# A nanobody against a Bacteroidota ferredoxin

A glutamate sits on one helix of this Bacteroidota ferredoxin, its negative charge right beside a phenylalanine ring. Together with a second helix and nearby loops, it forms the site studied here.

Target sequence: MRKLEMRKKVILFCDGNKCSKDNKNNRKMFRGLIKQTEMKGEVEIIKTQCTDNCKCAPVVGFQPDNVWYGEVSEKKIPQLFEEHVAHAKLLNHDNSQ

Starting nanobody: EVQLVESGGGLVQAGESLRLSCAASGSINSFSMMGWYRQPPGKQREGVAAIFLFDRIEYAESVKGRFAISKANAKNTVYLQMNSLRPEDTAVYYCKVRKALTDYWGQGTQVTVSS

A model of the two together, with the target as the first chain:
Amino acid sequence: MRKLEMRKKVILFCDGNKCSKDNKNNRKMFRGLIKQTEMKGEVEIIKTQCTDNCKCAPVVGFQPDNVWYGEVSEKKIPQLFEEHVAHAKLLNHDNSQ
Amino acid sequence: EVQLVESGGGLVQAGESLRLSCAASGSINSFSMMGWYRQPPGKQREGVAAIFLFDRIEYAESVKGRFAISKANAKNTVYLQMNSLRPEDTAVYYCKVRKALTDYWGQGTQVTVSS
Repeated sequence: MRKLEMRKKVILFCDGNKCSKDNKNNRKMFRGLIKQTEMKGEVEIIKTQCTDNCKCAPVVGFQPDNVWYGEVSEKKIPQLFEEHVAHAKLLNHDNSQ
Repeated sequence: EVQLVESGGGLVQAGESLRLSCAASGSINSFSMMGWYRQPPGKQREGVAAIFLFDRIEYAESVKGRFAISKANAKNTVYLQMNSLRPEDTAVYYCKVRKALTDYWGQGTQVTVSS
């Protein structure tokens, strides 16, 4: 048995029948952002079987935070990337030392 | 690995304008965030303005309408146009960028606004 060196951040895309079409485009956009920000060494993209949330398709999850979204549209992807992958935000109270 | 050089600070009178520049040692297209922070005398550093992916821009409430952030991709430079300056805008202004999961900071440039 061999322990794998896996990337710390994982984006999970439901590939069930109701999710797969829209999530194909969503994955393409996330891969583009990962490439643009030079984060290929930091992020895994994984397709999953049905998550039992098909009525909320398409479904996307983020690990390690364990946060999941339904009805993920192309328009939301930059915000989701910033929040859950790049962790970029303007802080009014910087805790710098 | 990212080096940032701020310039454009100085002493001005209230109501005047300054433009700050931050030149990066790499392509700014790879940054998930480019922004300006300031540290007023005796206070904690605070966020002023930032550009995020897809050119989404945020400002602190205290500077909305007076300050404008912009970038020039060809020059790998981010700018802060500061108009209608007030004495309370006096601070050391810092450029910050985020590449991957790491923040990089400039050395800071002093802005002093006299009444």

Every structure and outcome below comes from prediction, and no binding was measured. Residues are numbered sequentially along each chain, without an antibody numbering scheme. Each variant makes its swaps in the working design, the best nanobody so far, and is compared with it.

## CDR2 and the target's C-terminal loop

Problem: What happens when p.Phe52Gly removes a ring from CDR2?

Solution: Predicted affinity is about the same, so the swap is not kept. Phe52 lies against target Ala88, Lys89 and Leu90, whereas glycine only grazes Glu82 and Leu90. Binder Tyr37 loses Leu90, but binder Arg56 picks it up, and binder Ala50 and Glu58 reach target Leu91, which may compensate.

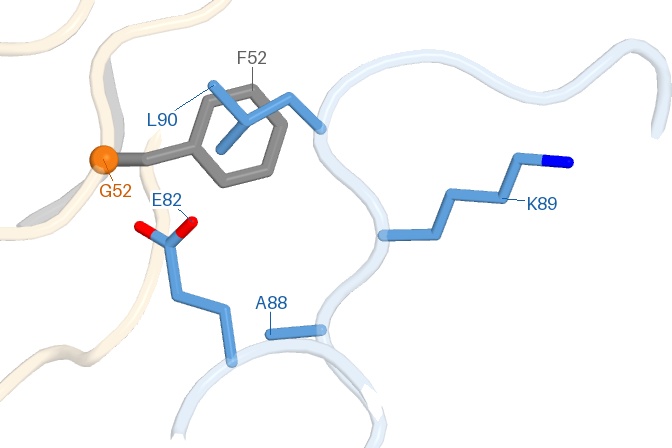
The p.Phe52Gly swap near target Glu82, Ala88, Lys89 and Leu90, with the old side chain gray, the new one orange and target residues blue. Only one of the repeated predictions is pictured each time, with dashes for its possible hydrogen bonds; the discussion ignores those that don't recur across predictions.

Problem: How does p.Tyr59Ile, also in CDR2, fare?

Solution: It leaves predicted affinity essentially unchanged and is set aside. Tyr59 only brushes target Leu90 and isoleucine makes no lasting contact, so there seems little to lose.

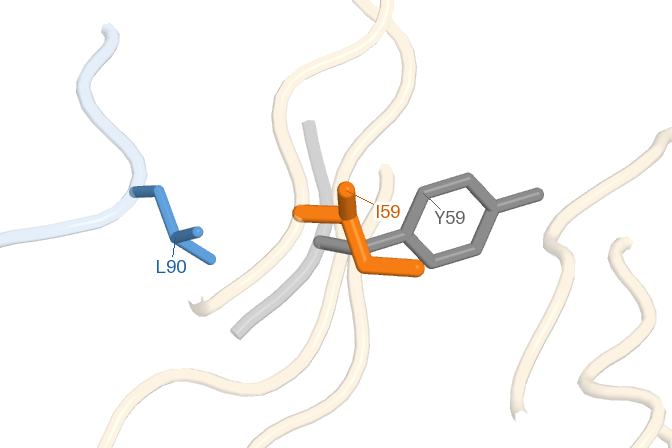
The p.Tyr59Ile swap with target Leu90.

## Across the three CDRs

Problem: What follows from p.Leu53Glu/p.Ala100Trp, in CDR2 and CDR3?

Solution: Predicted affinity is far lower, and the model cannot place the variant reliably. Leu53 had nestled against target Thr37, Phe81 and Glu82, with a backbone hydrogen bond to Glu82, while Ala100 skimmed Thr37, Glu38 and Met39. The new glutamate could repel Glu82, or tryptophan could crowd its neighbors; the pair does not separate these possibilities.

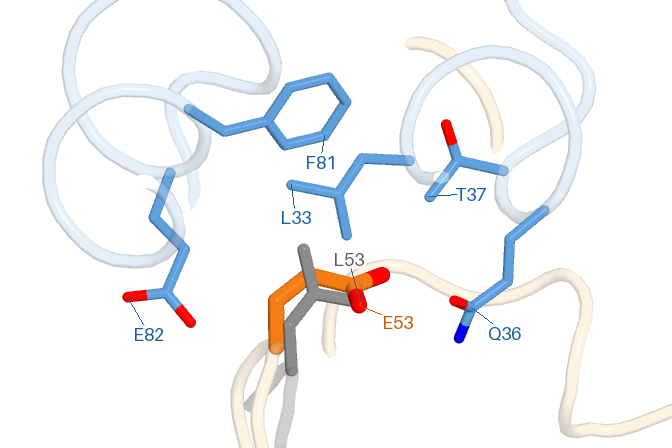
The p.Leu53Glu swap overlaid on the working design's pose, near target Thr37, Phe81 and Glu82.

Problem: And p.Ala50Tyr/p.Leu101Gln, in the same two loops?

Solution: This variant has lower predicted affinity and no dependable pose. Ala50 had touched target Leu90, and Leu101 had rested on target Lys9, Met39 and Ala86. Added bulk at the first contact or added polarity at the second might be responsible.

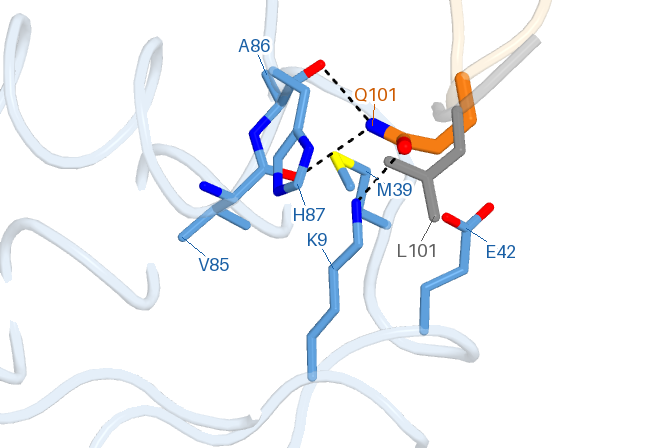
The p.Leu101Gln swap near target Lys9, Met39 and Ala86.

Problem: What does p.Glu58Trp/p.Lys99Pro do in CDR2 and CDR3?

Solution: Predicted affinity is much lower, with the binding mode unresolved. Glu58 had hardly met target Leu90, but Lys99 had formed a salt bridge with target Glu38. Proline cannot supply that charge and restricts the backbone, though the tryptophan may share the blame.

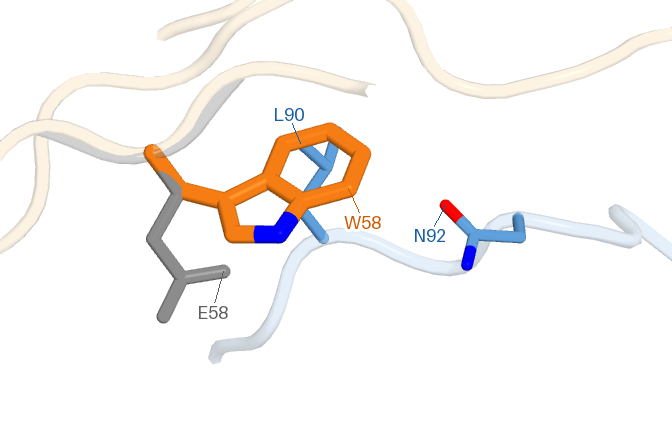
The p.Glu58Trp swap superimposed on the working design's pose, with target Leu90 and Asn92.

Problem: What is the effect of p.Ser32Arg in CDR1?

Solution: This single swap gives far lower predicted affinity and an uncertain pose. Ser32 had lightly touched target Ala86 and Ala88. A long, charged side chain probably fits poorly against these small nonpolar residues.

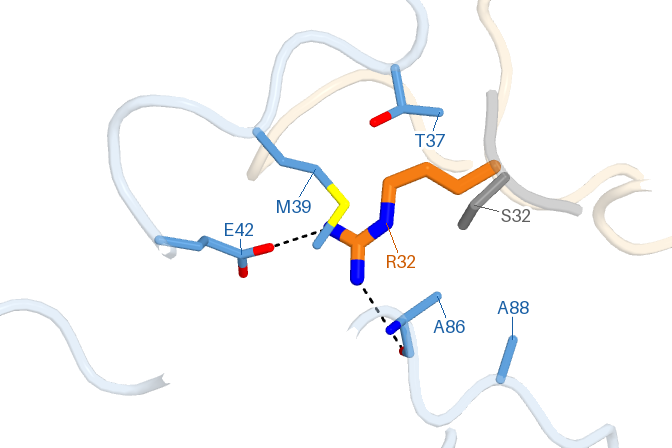
The p.Ser32Arg swap near target Thr37, Ala86 and Ala88.

Problem: How does p.Arg56Tyr in CDR2 compare?

Solution: Predicted affinity is lower. Arg56 forms a salt bridge with target Glu82, while the neutral tyrosine finds no stable partner. A new hydrogen bond from binder framework Tyr37 to the backbone of target Lys89 apparently does not cover the loss.

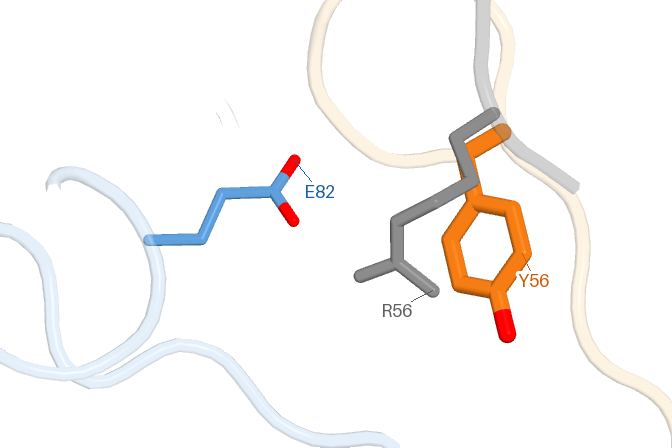
The p.Arg56Tyr swap with target Glu82.

Problem: What comes of p.Leu53Lys/p.Glu58Gly, both in CDR2?

Solution: The result is much lower predicted affinity, without a trustworthy pose. Lysine puts a charge where leucine had fitted against target Thr37, Phe81 and Glu82. Glycine replaces a residue that scarcely reached target Leu90, but it could loosen the loop, so neither swap can be singled out.

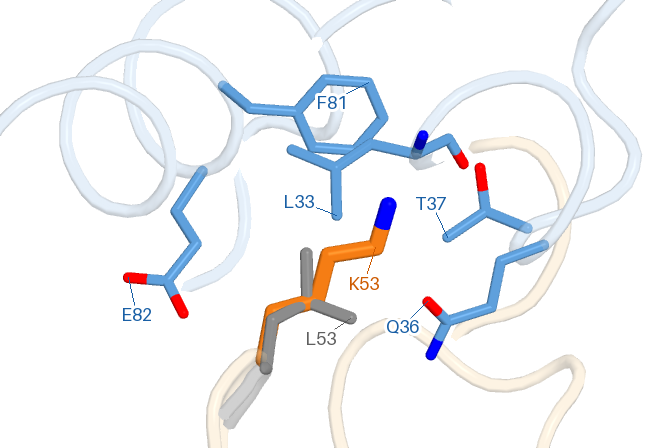
The p.Leu53Lys swap laid over the working design's pose, near target Thr37, Phe81 and Glu82.

## CDR3 and CDR1 at the helix ends

Problem: What does p.Ala100Arg do in CDR3?

Solution: Predicted affinity is higher, and this variant becomes the working design. Alanine barely reached target Thr37, Glu38 and Met39. Arginine hydrogen-bonds to the Glu38 backbone and forms a salt bridge with target Glu42, so its length and positive charge appear to suit this acidic patch.

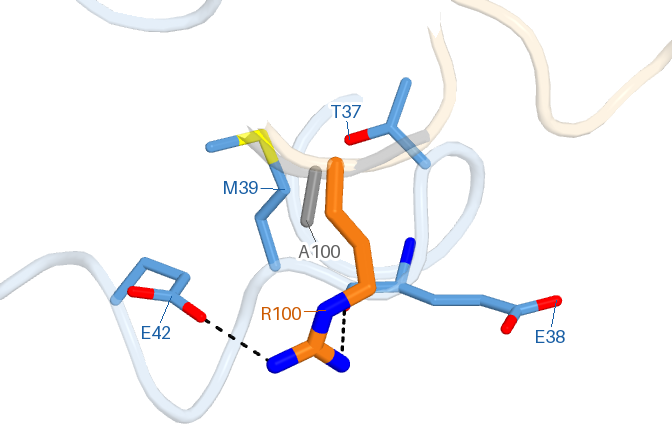
The p.Ala100Arg swap among target Thr37, Glu38, Met39 and Glu42.

Problem: With Arg100 in place, how does p.Ser32Val/p.Arg98Lys, in CDR1 and CDR3, fare?

Solution: Predicted affinity is higher, and both swaps carry forward. Where serine grazed target Ala86 and Ala88, valine sits against Thr37, Glu82 and Ala86, plausibly filling space without arginine's length or charge. Lys98 keeps the hydrogen bond to the target Ala86 backbone, drops the one to His87, and lies along Ala86, His87 and Ala88.

Elsewhere, binder Ser30 gains target Thr37, binder Met33 gains Lys89, binder Leu101 trades Ala86 for Lys8, and binder Asn29 loses its backbone hydrogen bond to Gln36. Neither swap is tested alone, so the credit belongs to the pair.

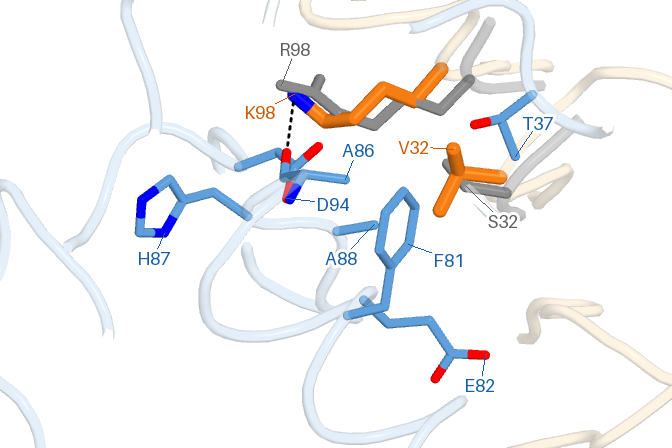
The p.Ser32Val/p.Arg98Lys swaps near target Thr37, Glu82, Ala86, His87 and Ala88.

## CDR2 against the helices

Problem: What happens with p.Leu53Phe in CDR2?

Solution: Predicted affinity is lower. Leucine contacts target Phe81 and Glu82 and makes its backbone hydrogen bond to Glu82; phenylalanine instead lies on target Gln36 and Thr37. Binder Val32 loses Glu82, Arg56 loses Gln79, and Lys98 loses its bond to Ala86. The ring seems to shift the fit in a way that new contacts with target Glu38 and Leu90 do not offset.

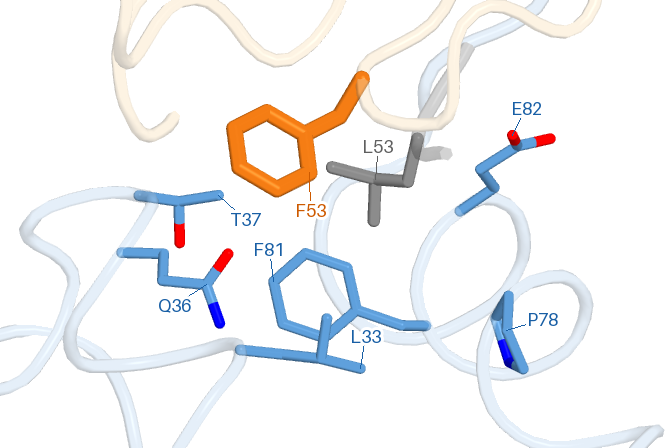
The p.Leu53Phe swap near target Gln36, Thr37, Phe81 and Glu82.

Problem: How does p.Arg56His in the same loop compare?

Solution: Here predicted affinity is lower. Arginine rests on target Gln79 and pairs with Glu82, which the shorter, mostly neutral histidine only grazes. Binder Met33 also loses target Leu90, and binder Leu101 loses Lys8. As with tyrosine, the missing salt bridge is a likely cause.

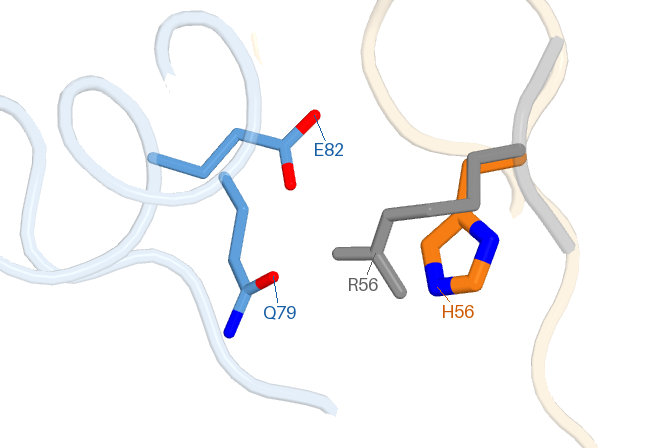
The p.Arg56His swap with target Gln79 and Glu82.

Problem: What about p.Leu53Thr?

Solution: It yields lower predicted affinity. Threonine keeps the backbone hydrogen bond to target Glu82, adds another hydrogen bond to it and touches target Leu33. However, it gives up leucine's packing on Phe81 and Glu82, and binder Val32 loses Glu82. A snug nonpolar fit seems to matter more than an extra polar contact.

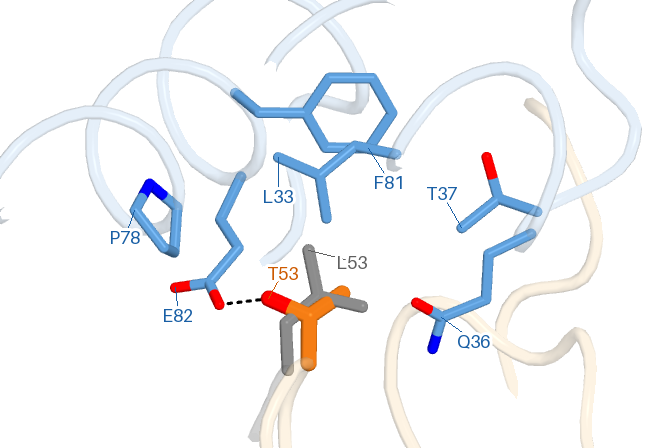
The p.Leu53Thr swap near target Leu33, Phe81 and Glu82.

Problem: What does p.Leu53Phe/p.Phe54Met do at adjacent CDR2 positions?

Solution: Predicted affinity is lower for this pair. Phe53 now covers target Leu33, Thr37, Phe81 and Glu82, with its backbone bonded to Gln36 instead of Glu82. Met54 keeps target Leu33 but loses Pro78. Binder Arg100 gains a salt bridge to target Glu38 as Lys99 loses its own, and binder Val32 and Arg56 lose Glu82 and Gln79, respectively. Phe53 alone also lowers predicted affinity, so methionine's share is unclear.

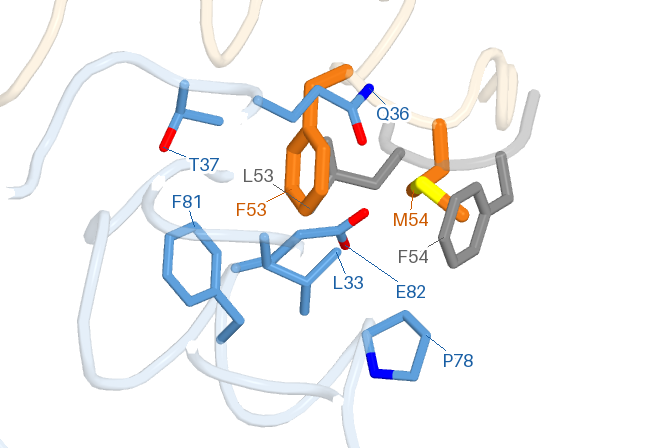
The p.Leu53Phe/p.Phe54Met swaps near target Leu33, Gln36, Pro78, Phe81 and Glu82.

Problem: What follows from p.Leu53Lys/p.Lys96Asn, in CDR2 and CDR3?

Solution: The variant has lower predicted affinity. Lys53 leaves target Phe81 and Glu82 and merely skims Gln36 and Thr37, while Asn96 loses a faint contact with target Lys89. Binder Leu101 regains Ala86, but Val32 loses Glu82 and Met33 loses Leu90. Position 53 is the likelier cause, although it is not isolated here.

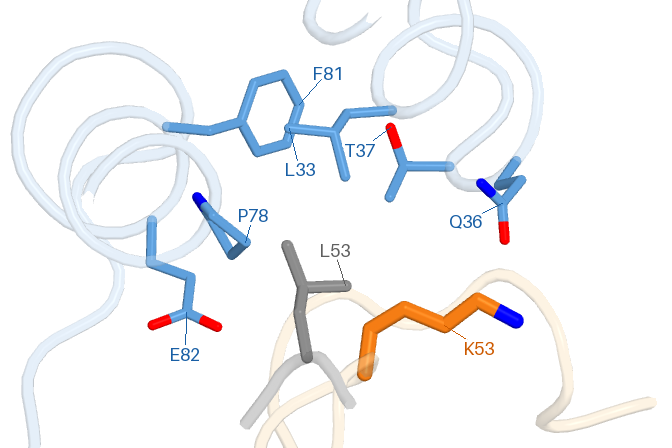
The p.Leu53Lys swap near target Gln36, Thr37, Phe81 and Glu82.

Problem: What is the effect of p.Arg56Gln/p.Lys99Thr, in CDR2 and CDR3?

Solution: Predicted affinity is far lower, and no reliable pose emerges. Arg56 had paired with target Glu82 and Lys99 with target Glu38. Neutral side chains can form neither salt bridge, which probably matters, though the cost cannot be divided between them.

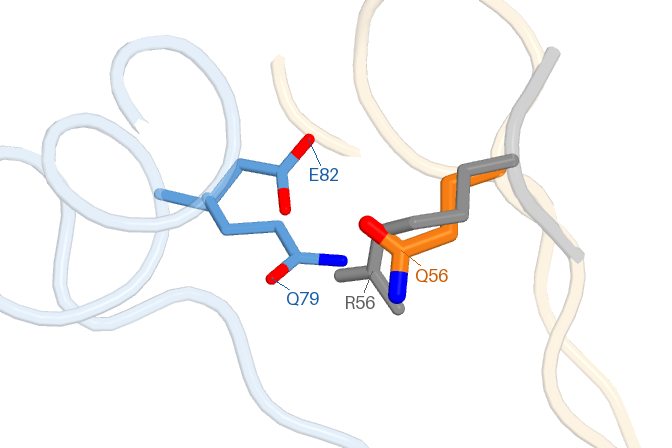
The p.Arg56Gln swap overlaid on the working design's pose, with target Gln79 and Glu82.

## What the target wants

The best design carries p.Ser32Val/p.Arg98Lys/p.Ala100Arg. Its predicted affinity is far higher than the starting nanobody's, and its interface is modelled with moderate confidence.

Final nanobody: EVQLVESGGGLVQAGESLRLSCAASGSINSFVMMGWYRQPPGKQREGVAAIFLFDRIEYAESVKGRFAISKANAKNTVYLQMNSLRPEDTAVYYCKVKKRLTDYWGQGTQVTVSS

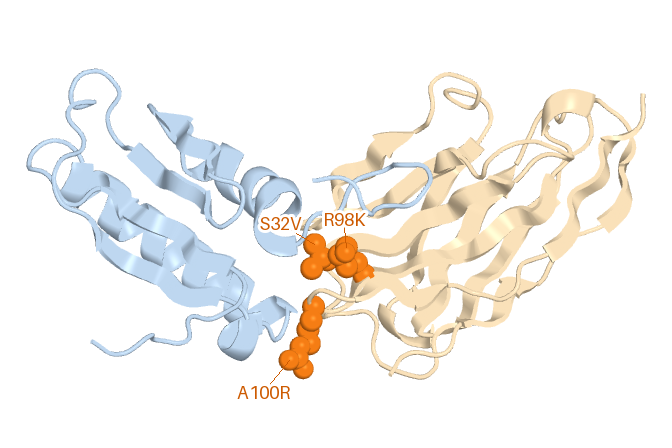
The whole final complex, with the target pale blue, the binder pale orange and side chains that differ from the start as orange spheres.

The predictions favor long, positive side chains facing the target's glutamates: binder Arg56 at Glu82, Arg100 at Glu42 and, on evidence from paired swaps only, Lys99 at Glu38. They favor leucine at binder position 53, against target Phe81 and Glu82, and compact Val32 together with Lys98 around target Ala86. Binder Phe54 and Leu101 supply further nonpolar contacts, though neither is tested alone. Binder positions 52 and 59 tolerate the swaps tried.

The predictions argue against arginine at binder position 32 and against removing the charge at 56 or, less certainly, 99. They also discourage replacing Leu53, since every variant with an aromatic, polar or charged side chain there has lower predicted affinity.